# Side-chain swaps in an antibody Fv against a DUF4258 protein

The target is a DUF4258 domain-containing protein from Actinomycetes, and the binder is an antibody Fv.

Target sequence: MRIRVTRSARKYRIGNGHIIAALVSADAPIIDGDARTYVGVDDRGVALEIVVVPDDRRPGGWAVIHAMPTSYRIRSVGGEHREG

Starting Fv: VH: EVQLVESGPGLVKPSETLSLTCTVSRFSISDYSWTWIRQPPGKGLEWIGGIRPSGRTYYSSWAKSRVTISVDTSKNQFSLKLSSVTAADTAVYYCARGGEDGYSEPYAFDLWGQGTLVTVSS VL: DIQMTQSPSSLSASVGDRVTITCQSIKSLRVNPVGWYQQKPGKAPKLLIYEADTLQSGVPSRFSGSGSGTDFTLTISSLQPEDFATYYCAGYDLSSSVVTFGQGTKVEIK

Folding the sequences together gives this model.
């Protein structure tokens, strides 16, 4: 899997090595159009939410557009929060 | 300094095809996503559609049946064709670039043309 | 296509006031793909904020964005004379690749 980390994915300052580690450890993604959402545990033991899309510049490649610790998830009226 | 310039006829007759070109300066058109947006007089902004570096096009639901967006890389231009126009298509038409990195934020239009008014009238 | 509903449609405020404009998506938006635009009469729109809360380069720090999911907010912390304009949100639906603008909010200086 050839990946490129975009500007938008650096918002939470997760290093590329941690992103790769979480992607390697992740289960099957949630598929939403062309996008894939992975949740995996990185090399530090931190659970990351990672979103990739097809890389428009490199056919067959992927662009990471979001990488965030799952602990940062904000509860909203729309209900993305997992109910215990 | 002007980096995106819309050009084309300012007057189009009903039922005909509106055709506009955006000429891009200082950037390779192959490196970014490009978008057409319109604004009817006195009204809000309306996204028409865009084209990505891969050549894939995306359109608003109303535009899918009437709009074609295409790229001419040799001229560093991209274009809009809107068929079967009516008076409701009278608007200022803008071309725009989709974000600084061009592929992760296709809603973040960081460069805009000045806009060109197209009037649909018999 | 997703719907983005802005509120209010217009407002009047004084120089120095804190101004808040809201934008609500009918559908929860993944990764907060919301931009905010300022448009002055006769001019093209100008990008202020992207990804809900990231300030565009060259935009004064009195502008800020917040929100996630369905509810997004643009705030002007201390309104300046040059800030009277119409403001638009734009939301992106990752699943359909469609962008939708809100209907706009006109900000008038008293």
């Amino acid at each position: 899997m050839r990946i490129r980390v975009t500007r938008s994915a650096r918002k939470y300052r997760i290093g590329n090595g941690h992103i790769i580690a979480a992607l390697v450890s992740a289960d099957a993604p949630i598929i939403d159009g062309d996008a894939r959402t992975y949740v995996g545990v990185d090399d530090r033991g931190v659970a990351l939410e990672i979103v990739v899309v097809p890389d428009d510049r490199r056919p067959g490649g992927w662009a990471v557009i979001h990488a965030m610790p799952t602990s940062y998830r904000i509860r909203s009226v729309g209900g993305e929060h997992r109910e215990g | 300094e002007v980096q995106l310039v819309e050009s084309g006829p300012g007057l189009v007759k009903p039922s005909e095809t509106l055709s506009l070109t955006c000429t891009v300066s200082r950037f390779s058109i192959s490196d970014y996503s490009w978008t057409w947006i319109r604004q009817p007089p006195g009204k809000g902004l309306e996204w028409i559609g865009g084209i990505r570096p891969s050549g894939r096009t995306y359109y608003s639901s109303w535009a899918k049946s009437r709009v074609t967006i295409s790229v001419d890389t040799s001229k560093n231009q991209f274009s809009l064709k809107l068929s079967s126009v009516t008076a409701a298509d009278t608007a200022v038409y803008y071309c725009a670039r989709g974000g600084e990195d061009g592929y992760s934020e296709p809603y973040a239009f960081d460069l805009w043309g000045q806009g060109t008014l197209v009037t649909v009238s018999s | 296509d997703i719907q983005m509903t802005q509120s209010p449609s217009s407002l009047s405020a004084s120089v120095g006031d804190r101004v808040t404009i809201t934008c609500q998506s009918i559908k929860s938006l993944r990764v907060n793909p919301v931009g905010w635009y300022q448009q002055k009469p006769g001019k093209a729109p100008k990008l202020l904020i992207y990804e809900a809360d990231t300030l565009q380069s060259g935009v004064p720090s009195r502008f800020s964005g917040s929100g996630s999911g369905t509810d997004f907010t643009l705030t002007i912390s201390s309104l300046q004379p040059e800030d009277f304009a119409t403001y638009y949100c734009a939301g992106y639906d990752l699943s359909s690749s469609v962008v939708t603008f809100g209907q706009g909010t006109k900000v008038e200086i008293k």

The site includes a basic helical stretch (R7, S8, K11), a strand surface (R4, A35, T37, V51, V53, A63, I65, H66), and acidic patches around D34 and D56. At the start, heavy CDR-H3 reaches across R4, the helix and D56, while CDR-H2 meets D56 and D34. The light chain covers V51, H66, K11, D32 and A35.

Binder residues are labelled heavy or light, and unlabelled residues belong to the target. Numbering is sequential along each chain. Every structure and effect on binding here is computed, not measured.

## Light L29K

In the light L29K variant, predicted recognition of the target is poorer than in the starting design. Neither leucine nor lysine holds a steady contact from this CDR-L1 position. Elsewhere, heavy E100 gains a backbone hydrogen bond to R57 and heavy S104 loses its packing against T6. The effect may be indirect, through loop shape, but the contacts do not settle it. The starting design remains the current lead.

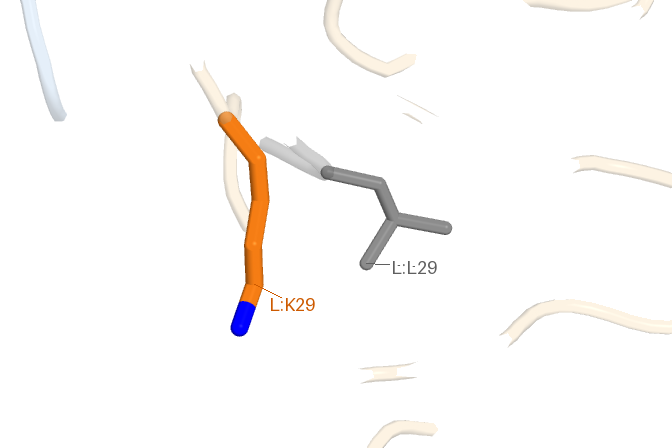
Light L29K, with the old side chain gray and the new one orange; target residues, blue in close-ups, are too distant to appear here. Only one of the repeated predictions is pictured each time, with dashes for its possible hydrogen bonds; the text counts only contacts that most of the models share.

## Heavy E105W

Carrying heavy E105W, the binder is predicted to bind far better than the current lead. The CDR-H3 glutamate forms a salt bridge with R7 and rests against S8. Tryptophan gives up the charge pair and lies against both residues, while heavy S104 loses its packing with T6 and I65. An indole offers a broad face to an arginine, which probably repays more here than a salt bridge competing with water. The swap is carried forward.

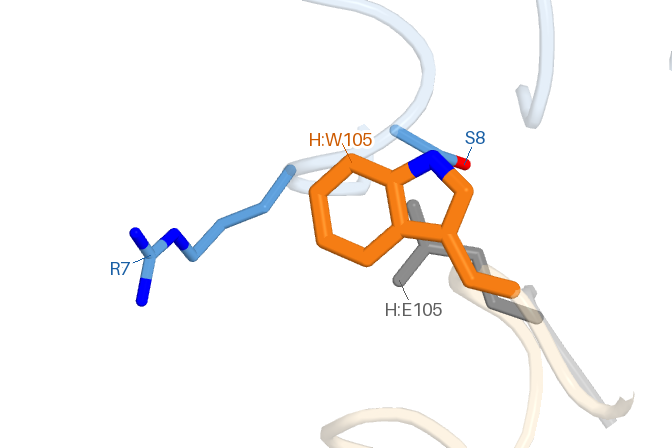
Heavy E105W beside target R7 and S8.

## Light T54I and S95N

With light T54I and S95N engineered in, the target is expected to find the Fv a looser partner. In CDR-L2, isoleucine turns a glancing contact with K11 into real packing. In CDR-L3, asparagine stays against D32 and adds a hydrogen bond to the G33 backbone. These apparent gains do not explain the decline, and neither swap is kept.

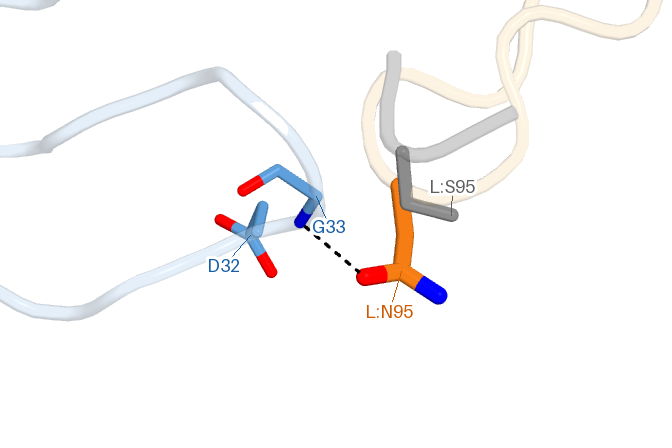
Light S95N beside target D32 and G33.

## Heavy E100D and Y103P, light R30G and V31F

If the binder undergoes heavy E100D and Y103P with light R30G and V31F, its complex is predicted to form less readily. Heavy D100 keeps the R7 salt bridge but loses the glutamate's packing. Heavy P103 touches V53 and I65 but cannot replace the tyrosine's hydrogen bonds to D56.

Light G30 trades packing against T37 for a backbone hydrogen bond to R73, and light F31 meets I65 and H66 where valine meets V51 and H66. Losing the D56 bonds is a plausible cost, though the swaps cannot be separated. The current lead stands.

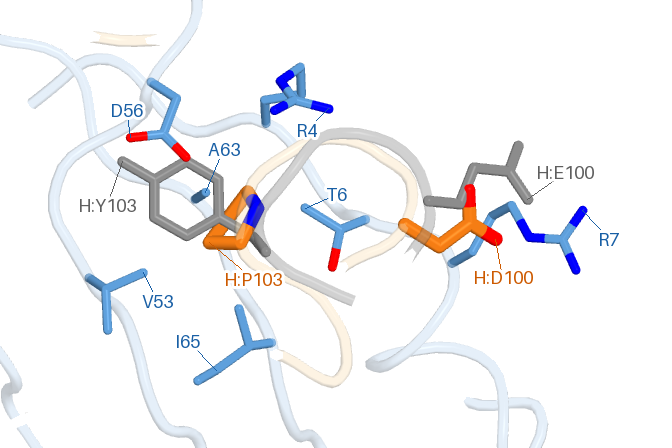
Heavy Y103P and E100D, with target residues including R7, V53, D56 and I65.

## Heavy Y103N and light D53E

Applied together, heavy Y103N and light D53E are predicted to benefit binding. Heavy Y103 lies along V53, D55 and D56, hydrogen bonding to both the side chain and backbone of D56. Asparagine preserves those bonds, adds others to R4 and the P54 backbone, and packs against D56 and A63. Its compact amide, both donor and acceptor, seems well matched to this polar spot.

Light E53 retains the K11 salt bridge. Elsewhere, heavy S54 gains a backbone bond with D56 and light K27 pairs with D32, while heavy R56 loses its bridge to D34 and light E51 loosens from K11. The asparagine is the likelier contributor, but it is not isolated. Both swaps join the current lead.

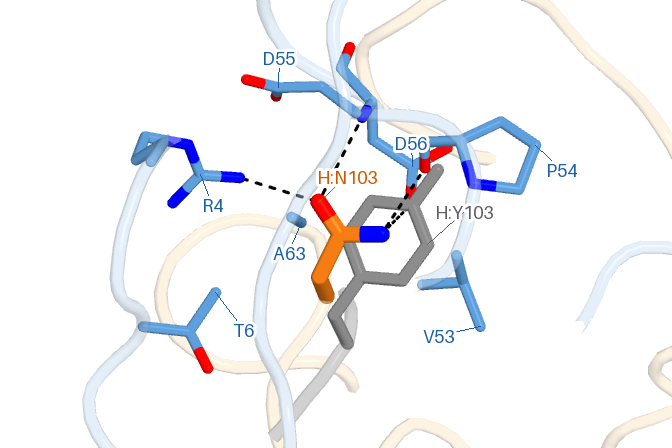
Heavy Y103N among target R4, V53, P54, D56 and A63.

## Heavy S54K, D101S and S104E, light R30P

In the variant with heavy S54K, D101S and S104E plus light R30P, modelled recognition is far poorer. No reliable pose emerges, so we can only consider what is removed. In the current lead, heavy S54 contacts D56, heavy D101 pairs with R4 and touches T6 and R7, heavy S104 hydrogen bonds along T6 to S8, and light R30 bonds to T37. Disturbing so much polar recognition at once is probably too costly, and the set is dropped.

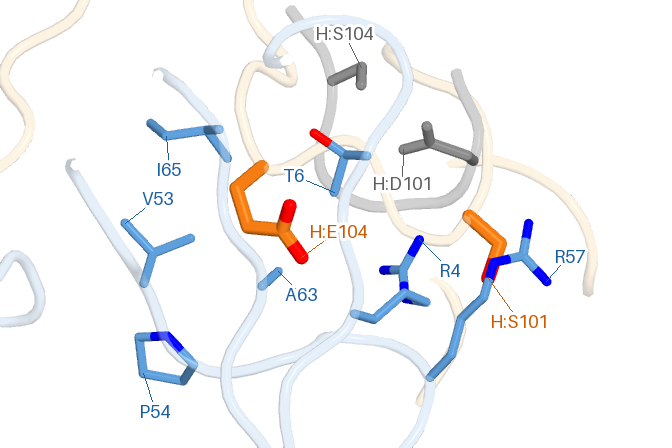
Heavy S104E and D101S laid onto the earlier design's pose, near target R4, T6, R57 and I65.

## Heavy S104I and light E51Y

Carrying heavy S104I and light E51Y, the Fv is computed to bind far worse than the current lead. Isoleucine lacks the serine's hydroxyl, and the hydrogen bonds along T6 to S8 vanish with no steady contact in their place. Light Y51 engages K11 and H66, where glutamate only grazes S8 and K11. The pose also shifts, and heavy E100 and W105 both lose their packing against R7. I suspect the small serine helps seat CDR-H3, although the tyrosine could also drive the shift. Neither swap is kept.

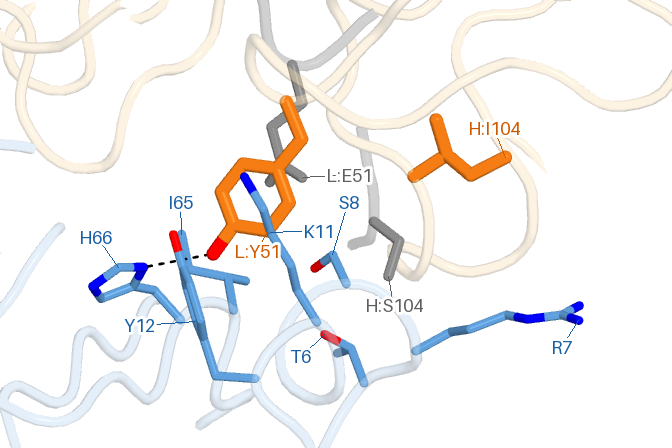
Heavy S104I and light E51Y with target T6, R7, S8, K11 and H66.

## Heavy S33G, W34L and G99L, light V31L

With heavy S33G, W34L and G99L and light V31L built in, the target is predicted to find a tighter partner. None of the heavy positions makes a steady target contact before or after. Light V31 at this stage packs only against H66, whereas the longer leucine spans V51, I65 and H66, apparently filling this largely nonpolar patch better.

Heavy R56 and Y58 also pick up D34, while the light K27 bridge to D32 is lost, along with packing from heavy E100 to R7 and light L94 to I65. The heavy swaps may reshape the loops, so the credit stays with the group. All four enter the current lead.

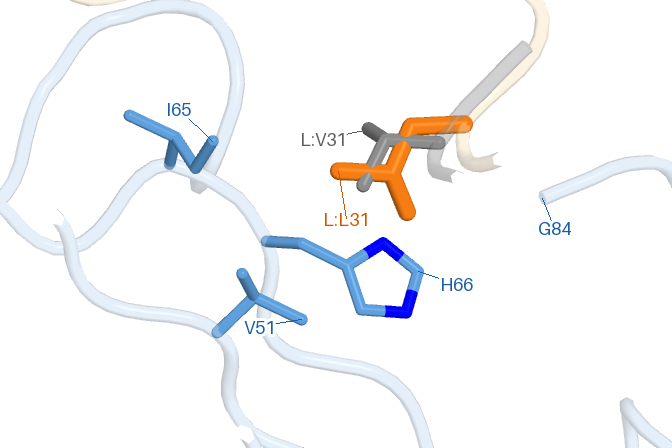
Light V31L with target V51, I65, H66 and G84.

## Heavy N103P and S104A, light L31E and Y50W

After heavy N103P and S104A with light L31E and Y50W, the complex is expected to form far less readily. The Fv cannot be placed with confidence. The heavy swaps remove the amide serving R4, P54 and D56 and the hydroxyl serving T6 and S8. Light E31 puts a charge where leucine covers V51 and I65, while framework residue light Y50 only brushes R7 to begin with. Several of these could hurt, and none is retained.

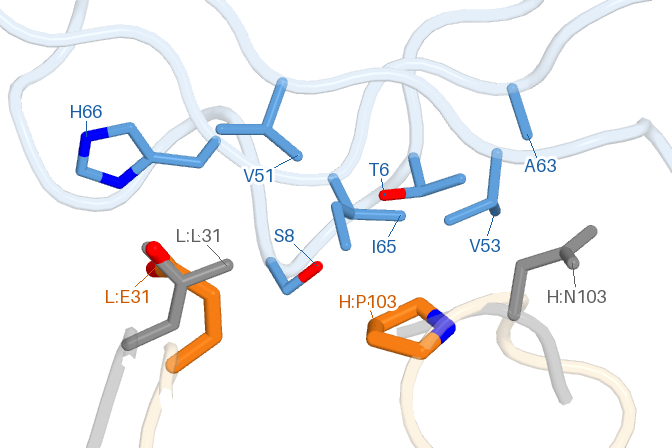
Heavy N103P and light L31E with target V51, V53, A63, I65 and H66.

## Light L31S

On its own, light L31S is predicted to be detrimental to binding. Serine scarcely reaches H66 and leaves V51 and I65 altogether. Because this is a single swap, it is good evidence that the leucine's nonpolar bulk matters. Leucine stays.

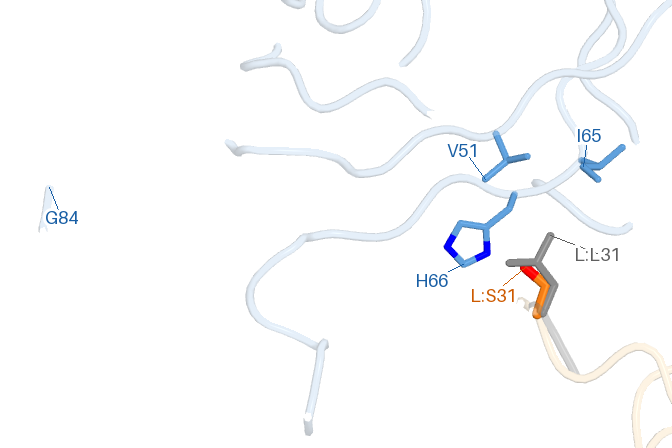
Light L31S with target V51, I65, H66 and G84.

## Heavy D31W, N103K and W105D, light E53Q

In the variant combining heavy D31W, N103K and W105D with light E53Q, predicted recognition is far poorer. Heavy K103 forms a salt bridge with D56 but loses the asparagine's bonds to R4 and the D56 backbone. Heavy D105 pairs with R7 in place of the tryptophan's packing. Heavy position 31 stays out of steady contact, and light Q53 loses a faint touch on K11.

Light E51 also gains a bridge to R7, while heavy S104 loses its bond to T6. The new charge pairs apparently cannot replace the lost fit, which agrees with heavy E105W. The current lead is unchanged.

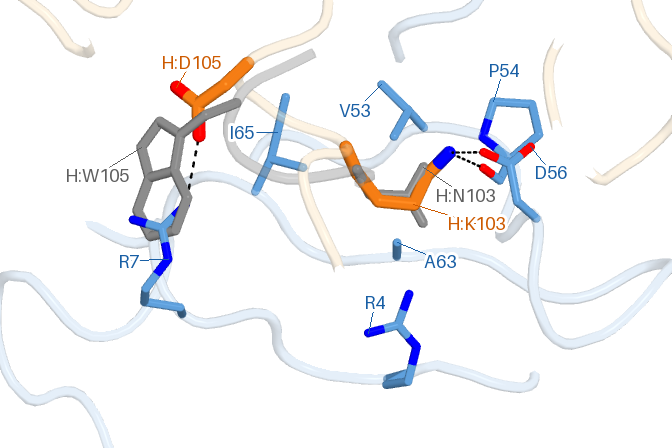
Heavy N103K and W105D with target R4, R7, P54 and D56.

## Light L94F

Carrying light L94F, the binder is predicted to bind much like the current lead. The CDR-L3 leucine rests against A35, whereas phenylalanine reaches V53 and I65, and neighbouring light S95 loses D32. This looks like an even exchange of packing, and the swap is not adopted.

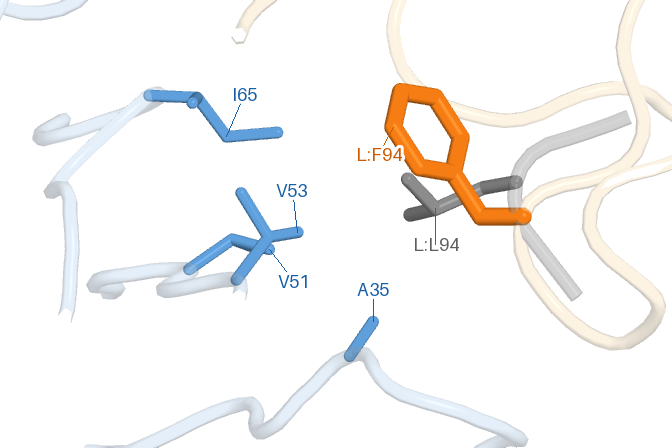
Light L94F with target A35, V51, V53 and I65.

## Heavy D101Y

If heavy D101Y is engineered in, the target is expected to find the Fv a far looser partner. The aspartate forms a salt bridge with R4. Tyrosine instead packs against R57 and hydrogen bonds to it. With no other contact changing, the R4 pairing appears important, so trading an acid for an aromatic is no general recipe along this loop. Aspartate stays.

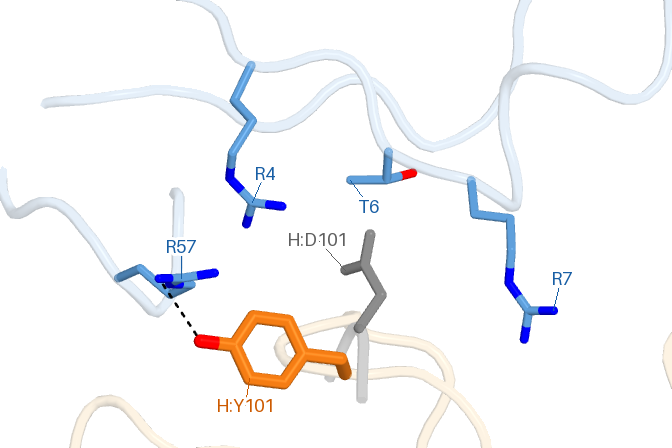
Heavy D101Y with target R4, T6, R7 and R57.

## Heavy N103K and W105E, light L31H and P33L

With heavy N103K and W105E and light L31H and P33L, the modelled complex forms far less readily. There is no trustworthy pose to inspect. The swaps remove the amide near D56, the indole against R7 and S8, and the leucine over V51 and I65, any of which could matter. Light P33 has no steady contact, though it may stiffen CDR-L1. All are discarded.

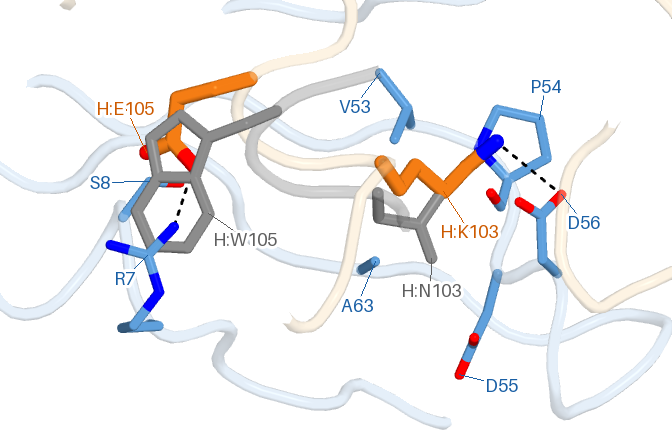
Heavy N103K and W105E with target R7, S8, P54 and D56.

## Heavy D31S and light L31K

Together, heavy D31S and light L31K are predicted to weaken binding. Heavy position 31 makes no steady contact either way. Light K31 still lies against I65 and H66 and adds a bond to the I65 backbone, and light L94 gains I65, but the contact with V51 is lost. Lysine's aliphatic stem may only partly mimic leucine while bringing a charge to a nonpolar surface. A heavy-chain contribution is not excluded, and neither swap is kept.

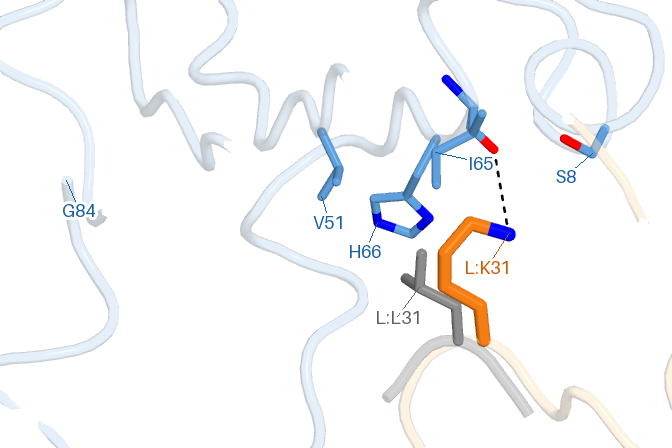
Light L31K with target S8, V51, I65 and H66.

## Heavy D101Y and light E53K

In the heavy D101Y and light E53K variant, computed recognition is far poorer. Tyrosine again abandons R4 for R57. Light K53 has no steady contact where glutamate just reaches K11. Heavy D101Y alone causes a large predicted loss, so it could account for this one, and the charge reversal's own effect is unclear. The current lead is retained.

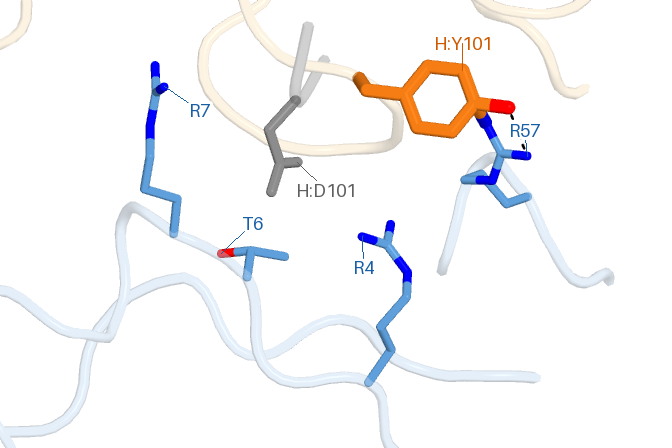
Heavy D101Y in the paired variant, with target R4, T6, R7 and R57.

## The resulting design and what the target wants

The best design carries heavy S33G, W34L, G99L, Y103N and E105W with light V31L and D53E. It is predicted to bind far better than the start, with a confidently modelled interface.

Final Fv: VH: EVQLVESGPGLVKPSETLSLTCTVSRFSISDYGLTWIRQPPGKGLEWIGGIRPSGRTYYSSWAKSRVTISVDTSKNQFSLKLSSVTAADTAVYYCARGLEDGNSWPYAFDLWGQGTLVTVSS VL: DIQMTQSPSSLSASVGDRVTITCQSIKSLRLNPVGWYQQKPGKAPKLLIYEAETLQSGVPSRFSGSGSGTDFTLTISSLQPEDFATYYCAGYDLSSSVVTFGQGTKVEIK

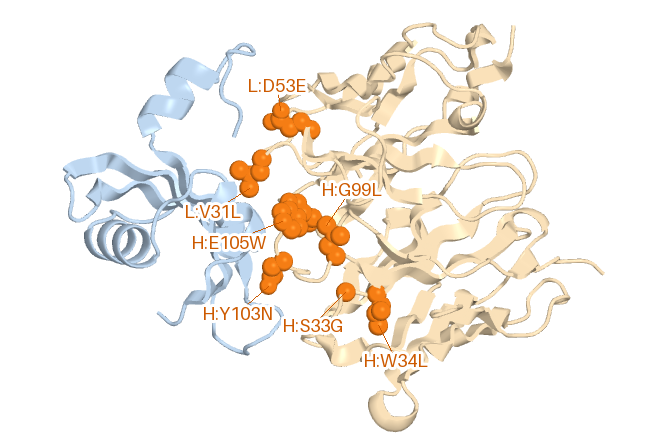
The whole final complex, with the target pale blue, the binder pale orange and side chains that differ from the start as orange spheres.

The predictions favor a CDR-H3 with an acid at heavy 101 for R4, a compact amide at heavy 103 for R4, P54 and D56, a small hydroxyl at heavy 104 for T6 and S8, and a broad aromatic at heavy 105 against R7 and S8. At light 31 they favor leucine across V51, I65 and H66. Single swaps support heavy 101, heavy 105 and light 31, whereas the preferences at heavy 103 and 104 are inferred from combinations. Around this core, heavy R52 holds D56, heavy R56 and Y58 hold D34, and light 94 accepts leucine or phenylalanine.

They argue against tyrosine at heavy 101, acids at heavy 105 and serine at light 31. Less directly, they disfavor proline or lysine at heavy 103, replacing heavy S104, and charge at light 31. An added salt bridge or hydrogen bond is no assurance of better predicted binding, so weigh each against the contacts it displaces.